# Shaping a minibinder against an oyster ficolin-like protein

The target is a ficolin-2-like protein from the oyster Saccostrea cucullata, possibly a single domain of it. The site we are looking at is built largely from beta strands, bordered by loops and helices, and it offers both backbone hydrogen bonds and hydrophobic side chains.

Here is the target: MVRADCKDLLENGHTNSGVYEIYPNDNDPRPLSVYCDMTTMGGGWTVIQKRVDGSLSFNKDWETYKIGFGSPEQNVWIGNDIIHQLTKGNNSSLYVSITHQNGTSLFELYEKFAISNETEKYKLFLAGTAEGTL

And here is the starting binder, 78 residues long: MIYIPFMIIEDDGEEIVYYIRSDGAVFAYNRNTGKAYLAYDRDGNPVDDVEISDDELEELLESDEDDDNIPPIRIRRR

Predicted complex (target, then binder):
């Protein structure tokens, strides 16, 4: 049973949003706990950054951003190496939404999102046609 | 143009906020120095750290009025 990301979990029948274990790196048998959004835009979204309040400092060094910090239930960065593993196939989309103070929600969907490996300093790649209300 | 913050990173005490502009270009704003740079053009081509104008910076900063308005970053394999 393949469980590399939240899309695999959705396809395996997991339809509730919440925290799940995934195995994003074929060469590492250790699971990673992540938050999966199974409802937005058909579900299957792996949450790579979440910031629910100011209780966790995001003023971290390179090594800490590389390995990840926080908790998928609250504030989290899942780690640059993991994000690279999840996006290296050049077949990942990015979903961004904003809820304004007046309650209005807007969103943007980009076709391609990836970051490079550590040797290339985790360079961001974001390309393709955006869809959304923005 | 509309600028959407979508990723915050911290490196050695500096907060860097990435923004997507509505045409697809990507900007990096360093909150500690107060400067922003075009990182990728709208076609996804990297650009050599071109500092944006004061007018563009002001427009970008009007979009980022509150740190609590940073959405969760969601990715999905197609």
């Amino acid at each position: 049973m393949v469980r590399a990301d939240c899309k695999d979990l959705l396809e395996n029948g997991h339809t509730n949003s919440g925290v799940y274990e995934i195995y994003p790196n074929d060469n590492d048998p250790r699971p990673l706990s992540v938050y999966c959004d199974m409802t937005t835009m058909g579900g299957g979204w792996t949450v790579i950054q979440k910031r629910v309040d100011g209780s966790l400092s995001f003023n971290k060094d390179w090594e800490t951003y590389k390995i990840g910090f926080g908790s998928p239930e609250q504030n989290v960065w899942i780690g640059n190496d993991i994000i690279h593993q999840l996006t290296k196939g050049n077949n990942s989309s990015l979903y961004v939404s904003i809820t304004h103070q007046n309650g209005t929600s807007l969103f943007e969907l980009y076709e391609k999102f990836a970051i490079s490996n550590e040797t290339e300093k985790y360079k961001l790649f974001l390309a393709g046609t955006a869809e959304g209300t923005l | 143009m509309i600028y959407i913050p979508f990723m915050i990173i911290e490196d050695d005490g500096e907060e860097i906020v990435y923004y997507i502009r509505s045409d697809g270009a990507v900007f990096a704003y360093n909150r500690n120095t107060g400067k922003a740079y075009l990182a990728y053009d709208r076609d996804g081509n990297p650009v050599d750290d071109v500092e944006i104008s004061d007018d563009e910076l002001e427009e970008l900063l009007e979009s980022d009025e509150d740190d609590d308005n940073i959405p969760p970053i969601r990715i999905r394999r197609r």

Every structure and binding outcome you will meet is a prediction, with no experimental measurement behind it.

At the outset, the binder's terminal strand pairs with the target's backbone around Thr46 to Gln49 and at Ser93 and Tyr95. Its first strand rests against target Trp77, Ile98 and Leu124. At each step, a script mutates the working design, meaning the best binder so far.

## The terminal strand and outlying contacts

We begin with p.Asp43Pro and p.Arg77Asp, which the prediction rates as neutral. Binder Arg77 forms salt bridges with target Asp5 and Asp8. Aspartate gives those up and sits near the like charge of Asp5, but finds target Arg3 and Ser92, which may compensate. Binder Pro43 adds packing against target Tyr110 and Ala130. We keep the starting design.

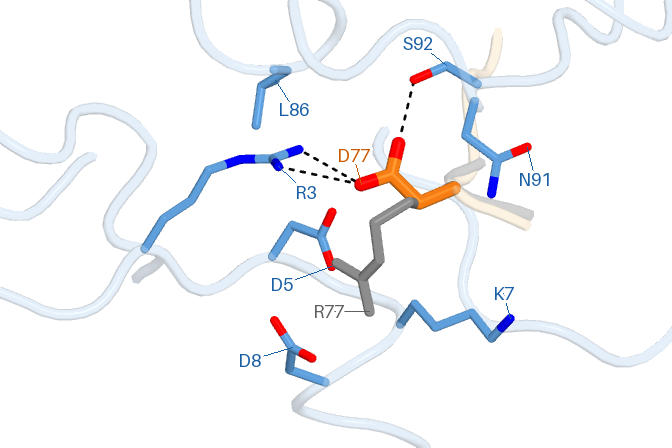
Here is p.Arg77Asp, with the old side chain gray, the new one orange, and target residues including Arg3, Asp5 and Asp8 blue. Dashes in these pictures mark polar contacts in a single prediction; a bond that most other predictions lack is treated as absent in the text.

With p.Ile2Lys and p.Tyr40Glu, the binder is expected to bind about as tightly. Lys2 reaches target Ile98, where isoleucine had no lasting partner. Binder position 40 moves its packing and hydrogen bond from target Leu124 to Leu126. That looks like an even trade, and neither mutation is kept.

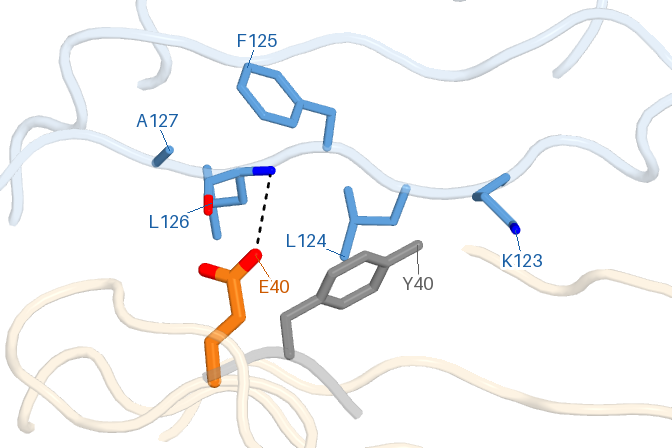
We see p.Tyr40Glu beside target Leu124, Phe125 and Leu126.

In this binder, p.Arg74Tyr with p.Arg77Asn leaves predicted binding much as it was. Tyr74 replaces the salt bridge to target Asp37 with a hydrogen bond, still lies against Trp45 and Tyr95, and adds Val47. Binder Asn77 likewise exchanges salt bridges for hydrogen bonds. The pair is set aside, but it suggests that neither positive charge is essential.

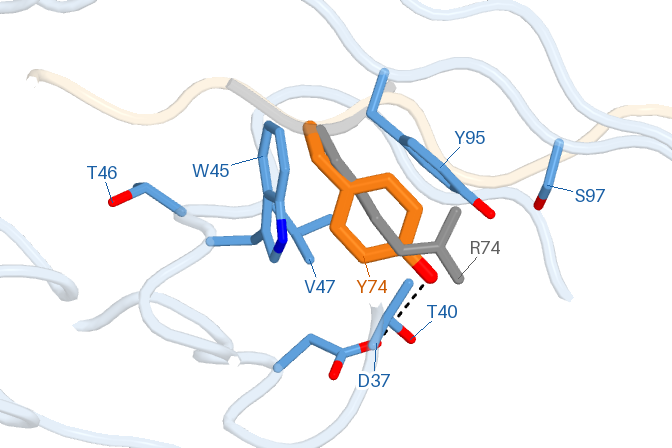
This is p.Arg74Tyr among target Asp37, Trp45, Val47 and Tyr95.

## Along the first strand

Per the modelling, p.Ile4Tyr with p.Asp66Arg appears to be neutral. Tyrosine leans on target Ile98 just as isoleucine does, and binder position 66 has no stable target contact with either charge. The larger ring finds no new partner, and the working design stands.

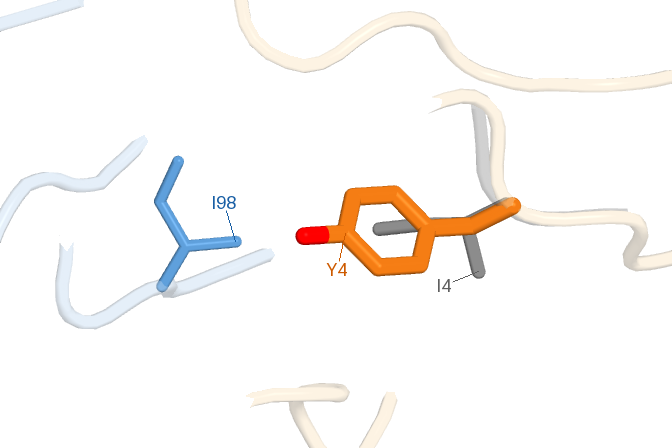
Target Ile98 is shown with p.Ile4Tyr, the old binder laid onto the new pose.

With p.Phe6Tyr and p.Asp12Tyr, we expect about the same affinity. Binder position 6 loses its packing against target Leu124 and makes a backbone hydrogen bond to Gln49, while binder Met7 picks up target Phe113. The new Tyr12 only grazes target Lys121. Neither mutation goes forward.

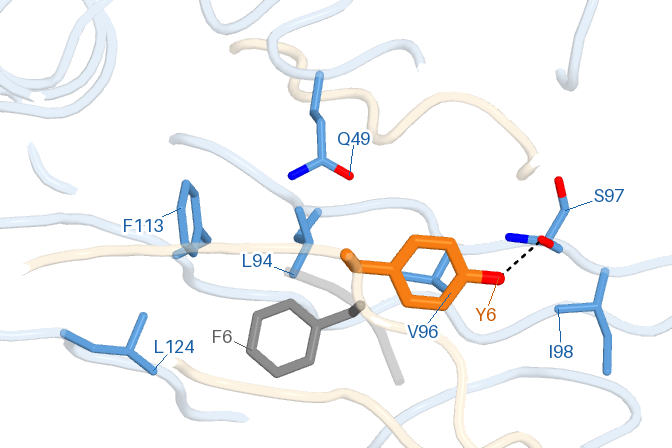
Here p.Phe6Tyr appears with target Gln49, Phe113 and Leu124.

The pair p.Phe6Trp and p.Glu10Lys does not appreciably alter computed binding. Tryptophan makes the same exchange as tyrosine, target Leu124 for Gln49, and binder position 10, previously free, now meets target Trp62. Position 6 seems to accept several aromatic rings, and we stay with the starting sequence.

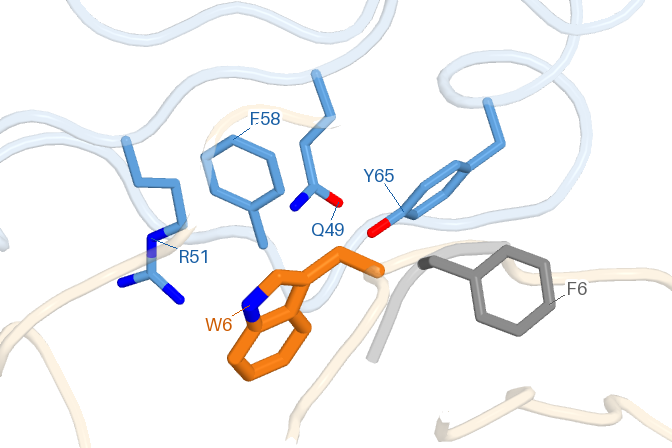
With the old binder overlaid on the new pose, p.Phe6Trp is shown near target Gln49, Phe58 and Tyr65.

According to the prediction, p.Ile8Thr with p.Arg74Phe makes little difference. Thr8 settles against target Tyr65, which isoleucine only brushes. Binder Phe74 cannot form a salt bridge with target Asp37, yet it covers Trp45, Val47 and Tyr95 and preserves the backbone pairing. Packing may matter more than charge there. Both mutations are left behind.

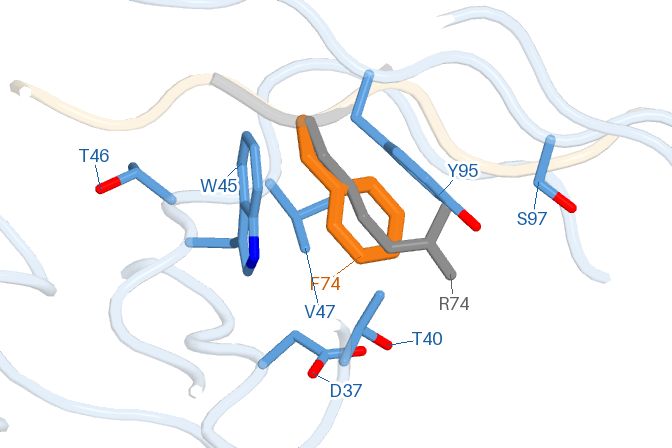
We see p.Arg74Phe with target Asp37, Trp45, Val47 and Tyr95.

## The paired strands and their neighbours

With p.Arg74Val and p.Ile75Arg, the binder is expected to hold on about as tightly. The pose shifts, however. Binder Ile75 normally sits against hydrophobic target Ile48, Leu86 and Phe113. Arg75 instead takes over the former role of Arg74, contacting target Asp37, Trp45 and Tyr95, while Val74 inherits binder Ile73's pairing with target Ile48 and Gln49.

Side chains alternate faces along a strand, so sliding by one residue plausibly keeps the arginine out of the hydrophobic patch. The working design is unchanged.

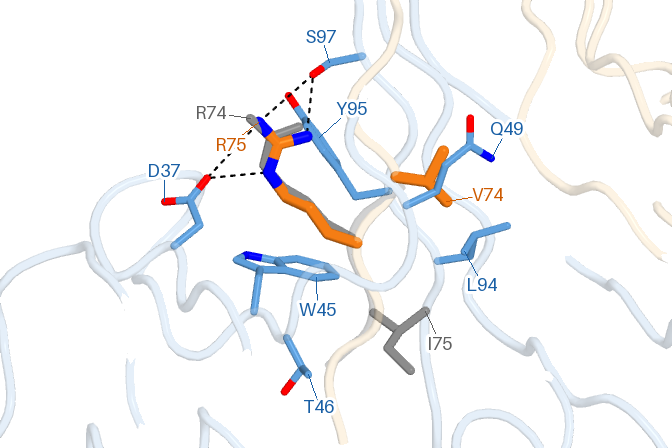
Here are p.Arg74Val and p.Ile75Arg with target Asp37, Trp45, Gln49 and Tyr95.

In this binder, p.Gly44Trp with p.Arg76Val reduces predicted binding. No reliable pose emerges, so we can reason only from the old contacts. Binder Arg76 hydrogen-bonds to the backbone of target Met41 and Gly43, which a valine side chain cannot do. Binder Gly44 lies just within reach of target Leu126 and Ala127, where tryptophan might crowd. Either could be responsible, and both are dropped.

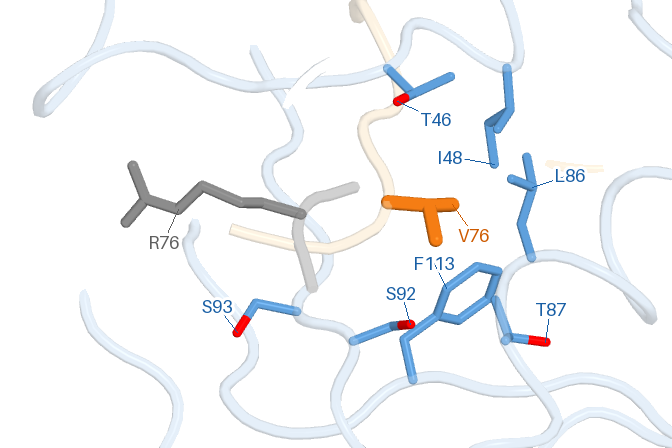
This view shows p.Arg76Val with target Thr46, Ile48, Leu86 and Ser93.

Per the modelling, p.Gly24Tyr with p.Ile75Glu appears to compromise binding. Again the binder cannot be placed with confidence. Unless the strand slides, glutamate would bring a charge against target Ile48, Leu86 and Phe113, and burying a charge is costly. Tyrosine also adds bulk where binder Gly24 skims target Tyr110. We cannot separate these effects, and keep neither mutation.

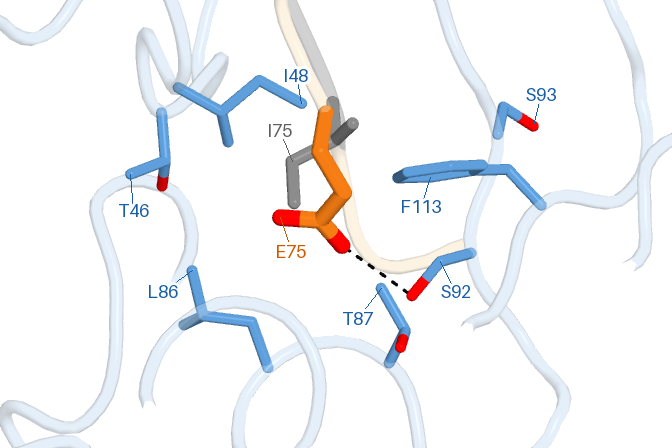
Target Ile48, Leu86 and Phe113 are drawn around p.Ile75Glu.

With p.Ile8Leu and p.Pro72Ile, the binder is expected to bind far more tightly. Both old residues make only glancing contact. Leu8 now packs against target Asp61 and Tyr65, and its backbone hydrogen-bonds to Asn80. Binder Ile72 meets target Val47 and Lys50 and pairs with the backbone of Ser97.

Proline lacks an amide hydrogen, whereas isoleucine has one and suits strands, so longer pairing is a plausible contributor. The credit belongs to the pair, though, and both mutations enter the working design.

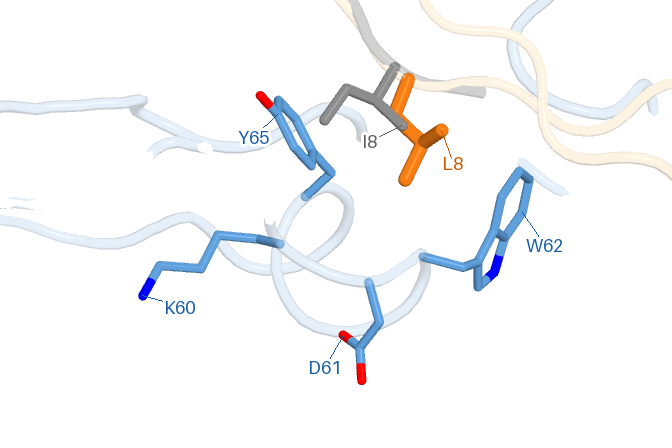
Here is p.Ile8Leu with target Asp61, Trp62 and Tyr65, the old binder superposed on the new pose.

On that background, p.Ile9Ala with p.Arg74Glu greatly boosts predicted binding. Ala9 keeps isoleucine's contact with target Tyr122. Binder Glu74 retains target Trp45 and Tyr95 and adds Val47, but loses a hydrogen bond to Ser97 and replaces the Asp37 salt bridge with a like-charge approach.

Those contacts hardly explain so large a gain. Elsewhere, binder Glu10 gains backbone pairing with target Lys121, and binder Pro5 reaches target Phe58, so perhaps the first strand seats better. Both mutations are carried forward.

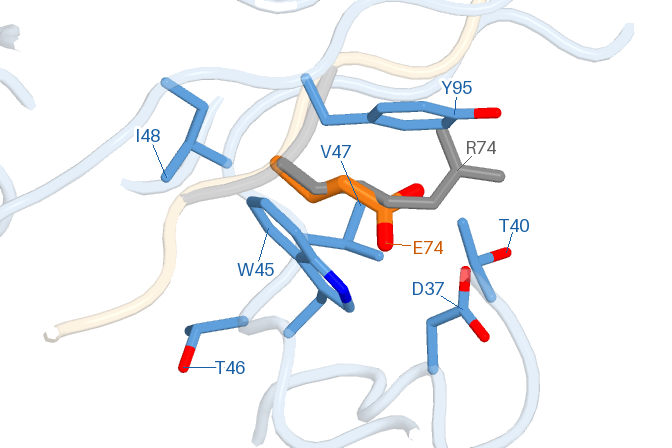
We see p.Arg74Glu among target Asp37, Trp45, Val47 and Tyr95.

## The loops and the rim of the site

According to the prediction, p.Ala9Glu with p.Arg31Gln severely compromises binding. Glu9 still touches target Tyr122, and adds Lys123 and a hydrogen bond to the Leu124 backbone, but these may not repay the cost of stripping water from a carboxylate. Meanwhile binder Gln31 loses arginine's hydrogen bonds to target Asn59 and Lys60. Either change could matter, and both are discarded.

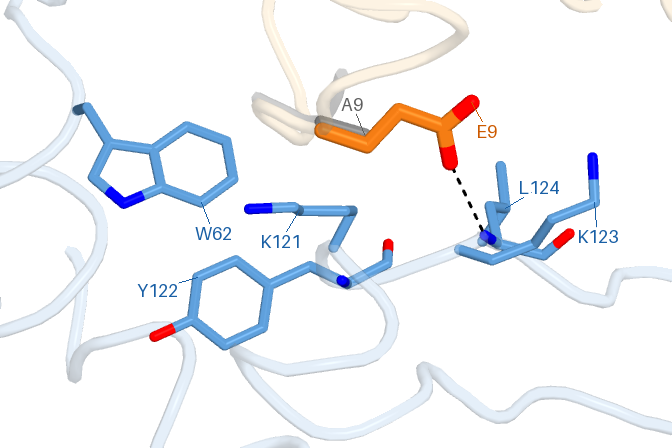
This is p.Ala9Glu beside target Tyr122, Lys123 and Leu124.

With p.Asp67Glu and p.Pro71Thr, we expect tighter binding. Binder Asp67 hydrogen-bonds to the backbone of target Gly54. The longer glutamate packs against target Arg51 and Asp53 and forms a salt bridge with Arg51, while its own backbone pairs with Gly54. Binder Thr71 keeps the backbone bond to target Arg51 and moves its packing to Ile98.

Binder Ser63 and Asp64 also gain hydrogen bonds to the target, suggesting that this whole stretch settles closer. Both mutations join the working design.

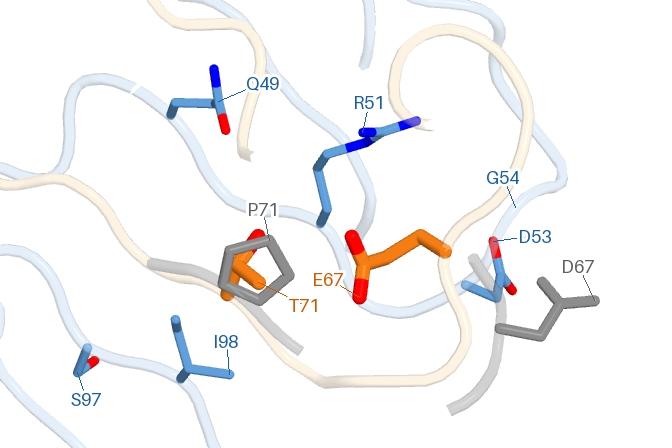
Here are p.Asp67Glu and p.Pro71Thr with target Arg51, Asp53, Gly54 and Ile98.

In this binder, p.Asp68Glu with p.Arg77Asn leaves computed binding about level. Binder position 68 bonds to target Gln101 through its backbone with either side chain. Asn77 trades salt bridges to target Asp5 and Asp8 for hydrogen bonds to Asp5, Ser92 and the Leu86 backbone. Again, one set of polar contacts seems to substitute for another, and the pair is not adopted.

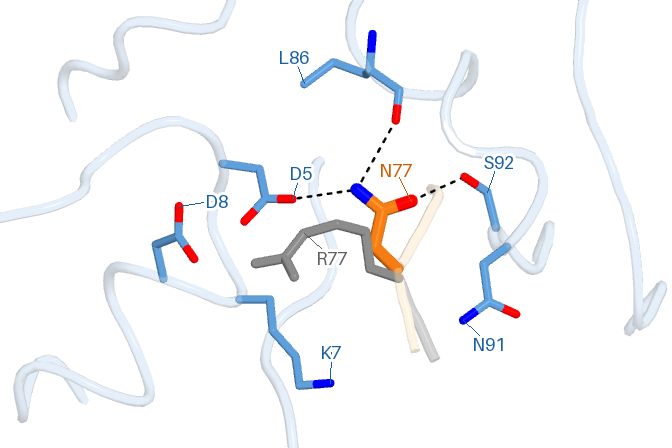
Target Asp5, Asp8, Leu86 and Ser92 are shown around p.Arg77Asn.

Per the modelling, p.Ile4Gln with p.Gly24Tyr appears to weaken binding. Gln4 largely loses the packing against target Ile98 that both isoleucine and tyrosine supply. Binder Tyr24 gains packing on target Leu106, Phe107 and Glu108, but binder Val26 comes away from target Tyr110, and binder Glu67 loses its pairing with target Gly54. The added ring may disturb the surrounding fit, although we never see it alone. Neither mutation is kept.

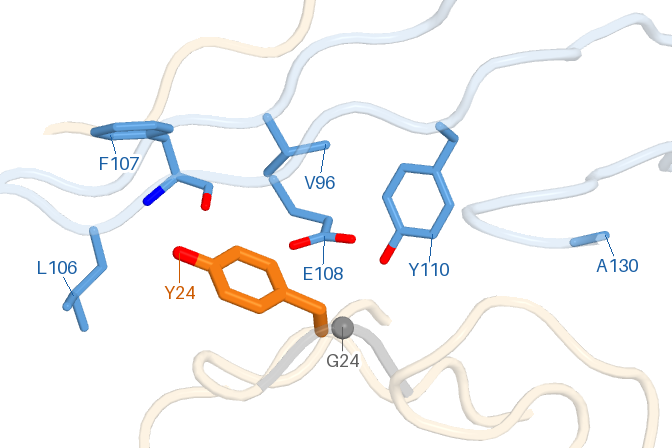
We see p.Gly24Tyr with target Leu106, Phe107, Glu108 and Tyr110.

## The interface as a whole

The best design carries p.Ile8Leu, p.Ile9Ala, p.Asp67Glu, p.Pro71Thr, p.Pro72Ile and p.Arg74Glu. It is predicted to bind far better than the start, and its interface is modelled with confidence.

Here is its sequence: MIYIPFMLAEDDGEEIVYYIRSDGAVFAYNRNTGKAYLAYDRDGNPVDDVEISDDELEELLESDEDEDNITIIEIRRR

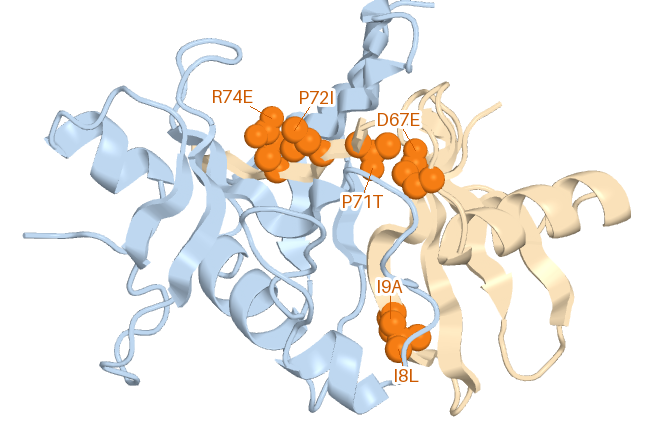
The whole final complex has the target pale blue and the binder pale orange, with side chains that differ from the start as orange spheres.

So what does this target want? The predictions favor a long binder strand, from about position 70 to 76, paired with the target's backbone. They favor isoleucines at 72, 73 and 75, the last facing target Ile48, Leu86 and Phe113, and each proline removed from this strand accompanies a gain. Binder position 74 suits a side chain long enough to lie across target Trp45 and Tyr95, with no need for positive charge. Binder Arg76 is worth retaining, while position 77 accepts varied polar residues.

On the binder's first strand, the favored pattern is hydrophobic packing at 4, an aromatic ring at 6, leucine at 8 and a small alanine at 9. At the rim, it includes binder Arg31 near target Lys60 and binder Glu67 reaching target Arg51.

The predictions argue against glutamate at binder positions 9 and 75, bulky rings in place of the glycines at 24 and 44, glutamine at 4 or 31, and valine at 76. Each of those warnings comes from a paired change, so treat the individual mutations as suspects. Overall, the computed results favor extending the backbone pairing while keeping the target's hydrophobic patches covered.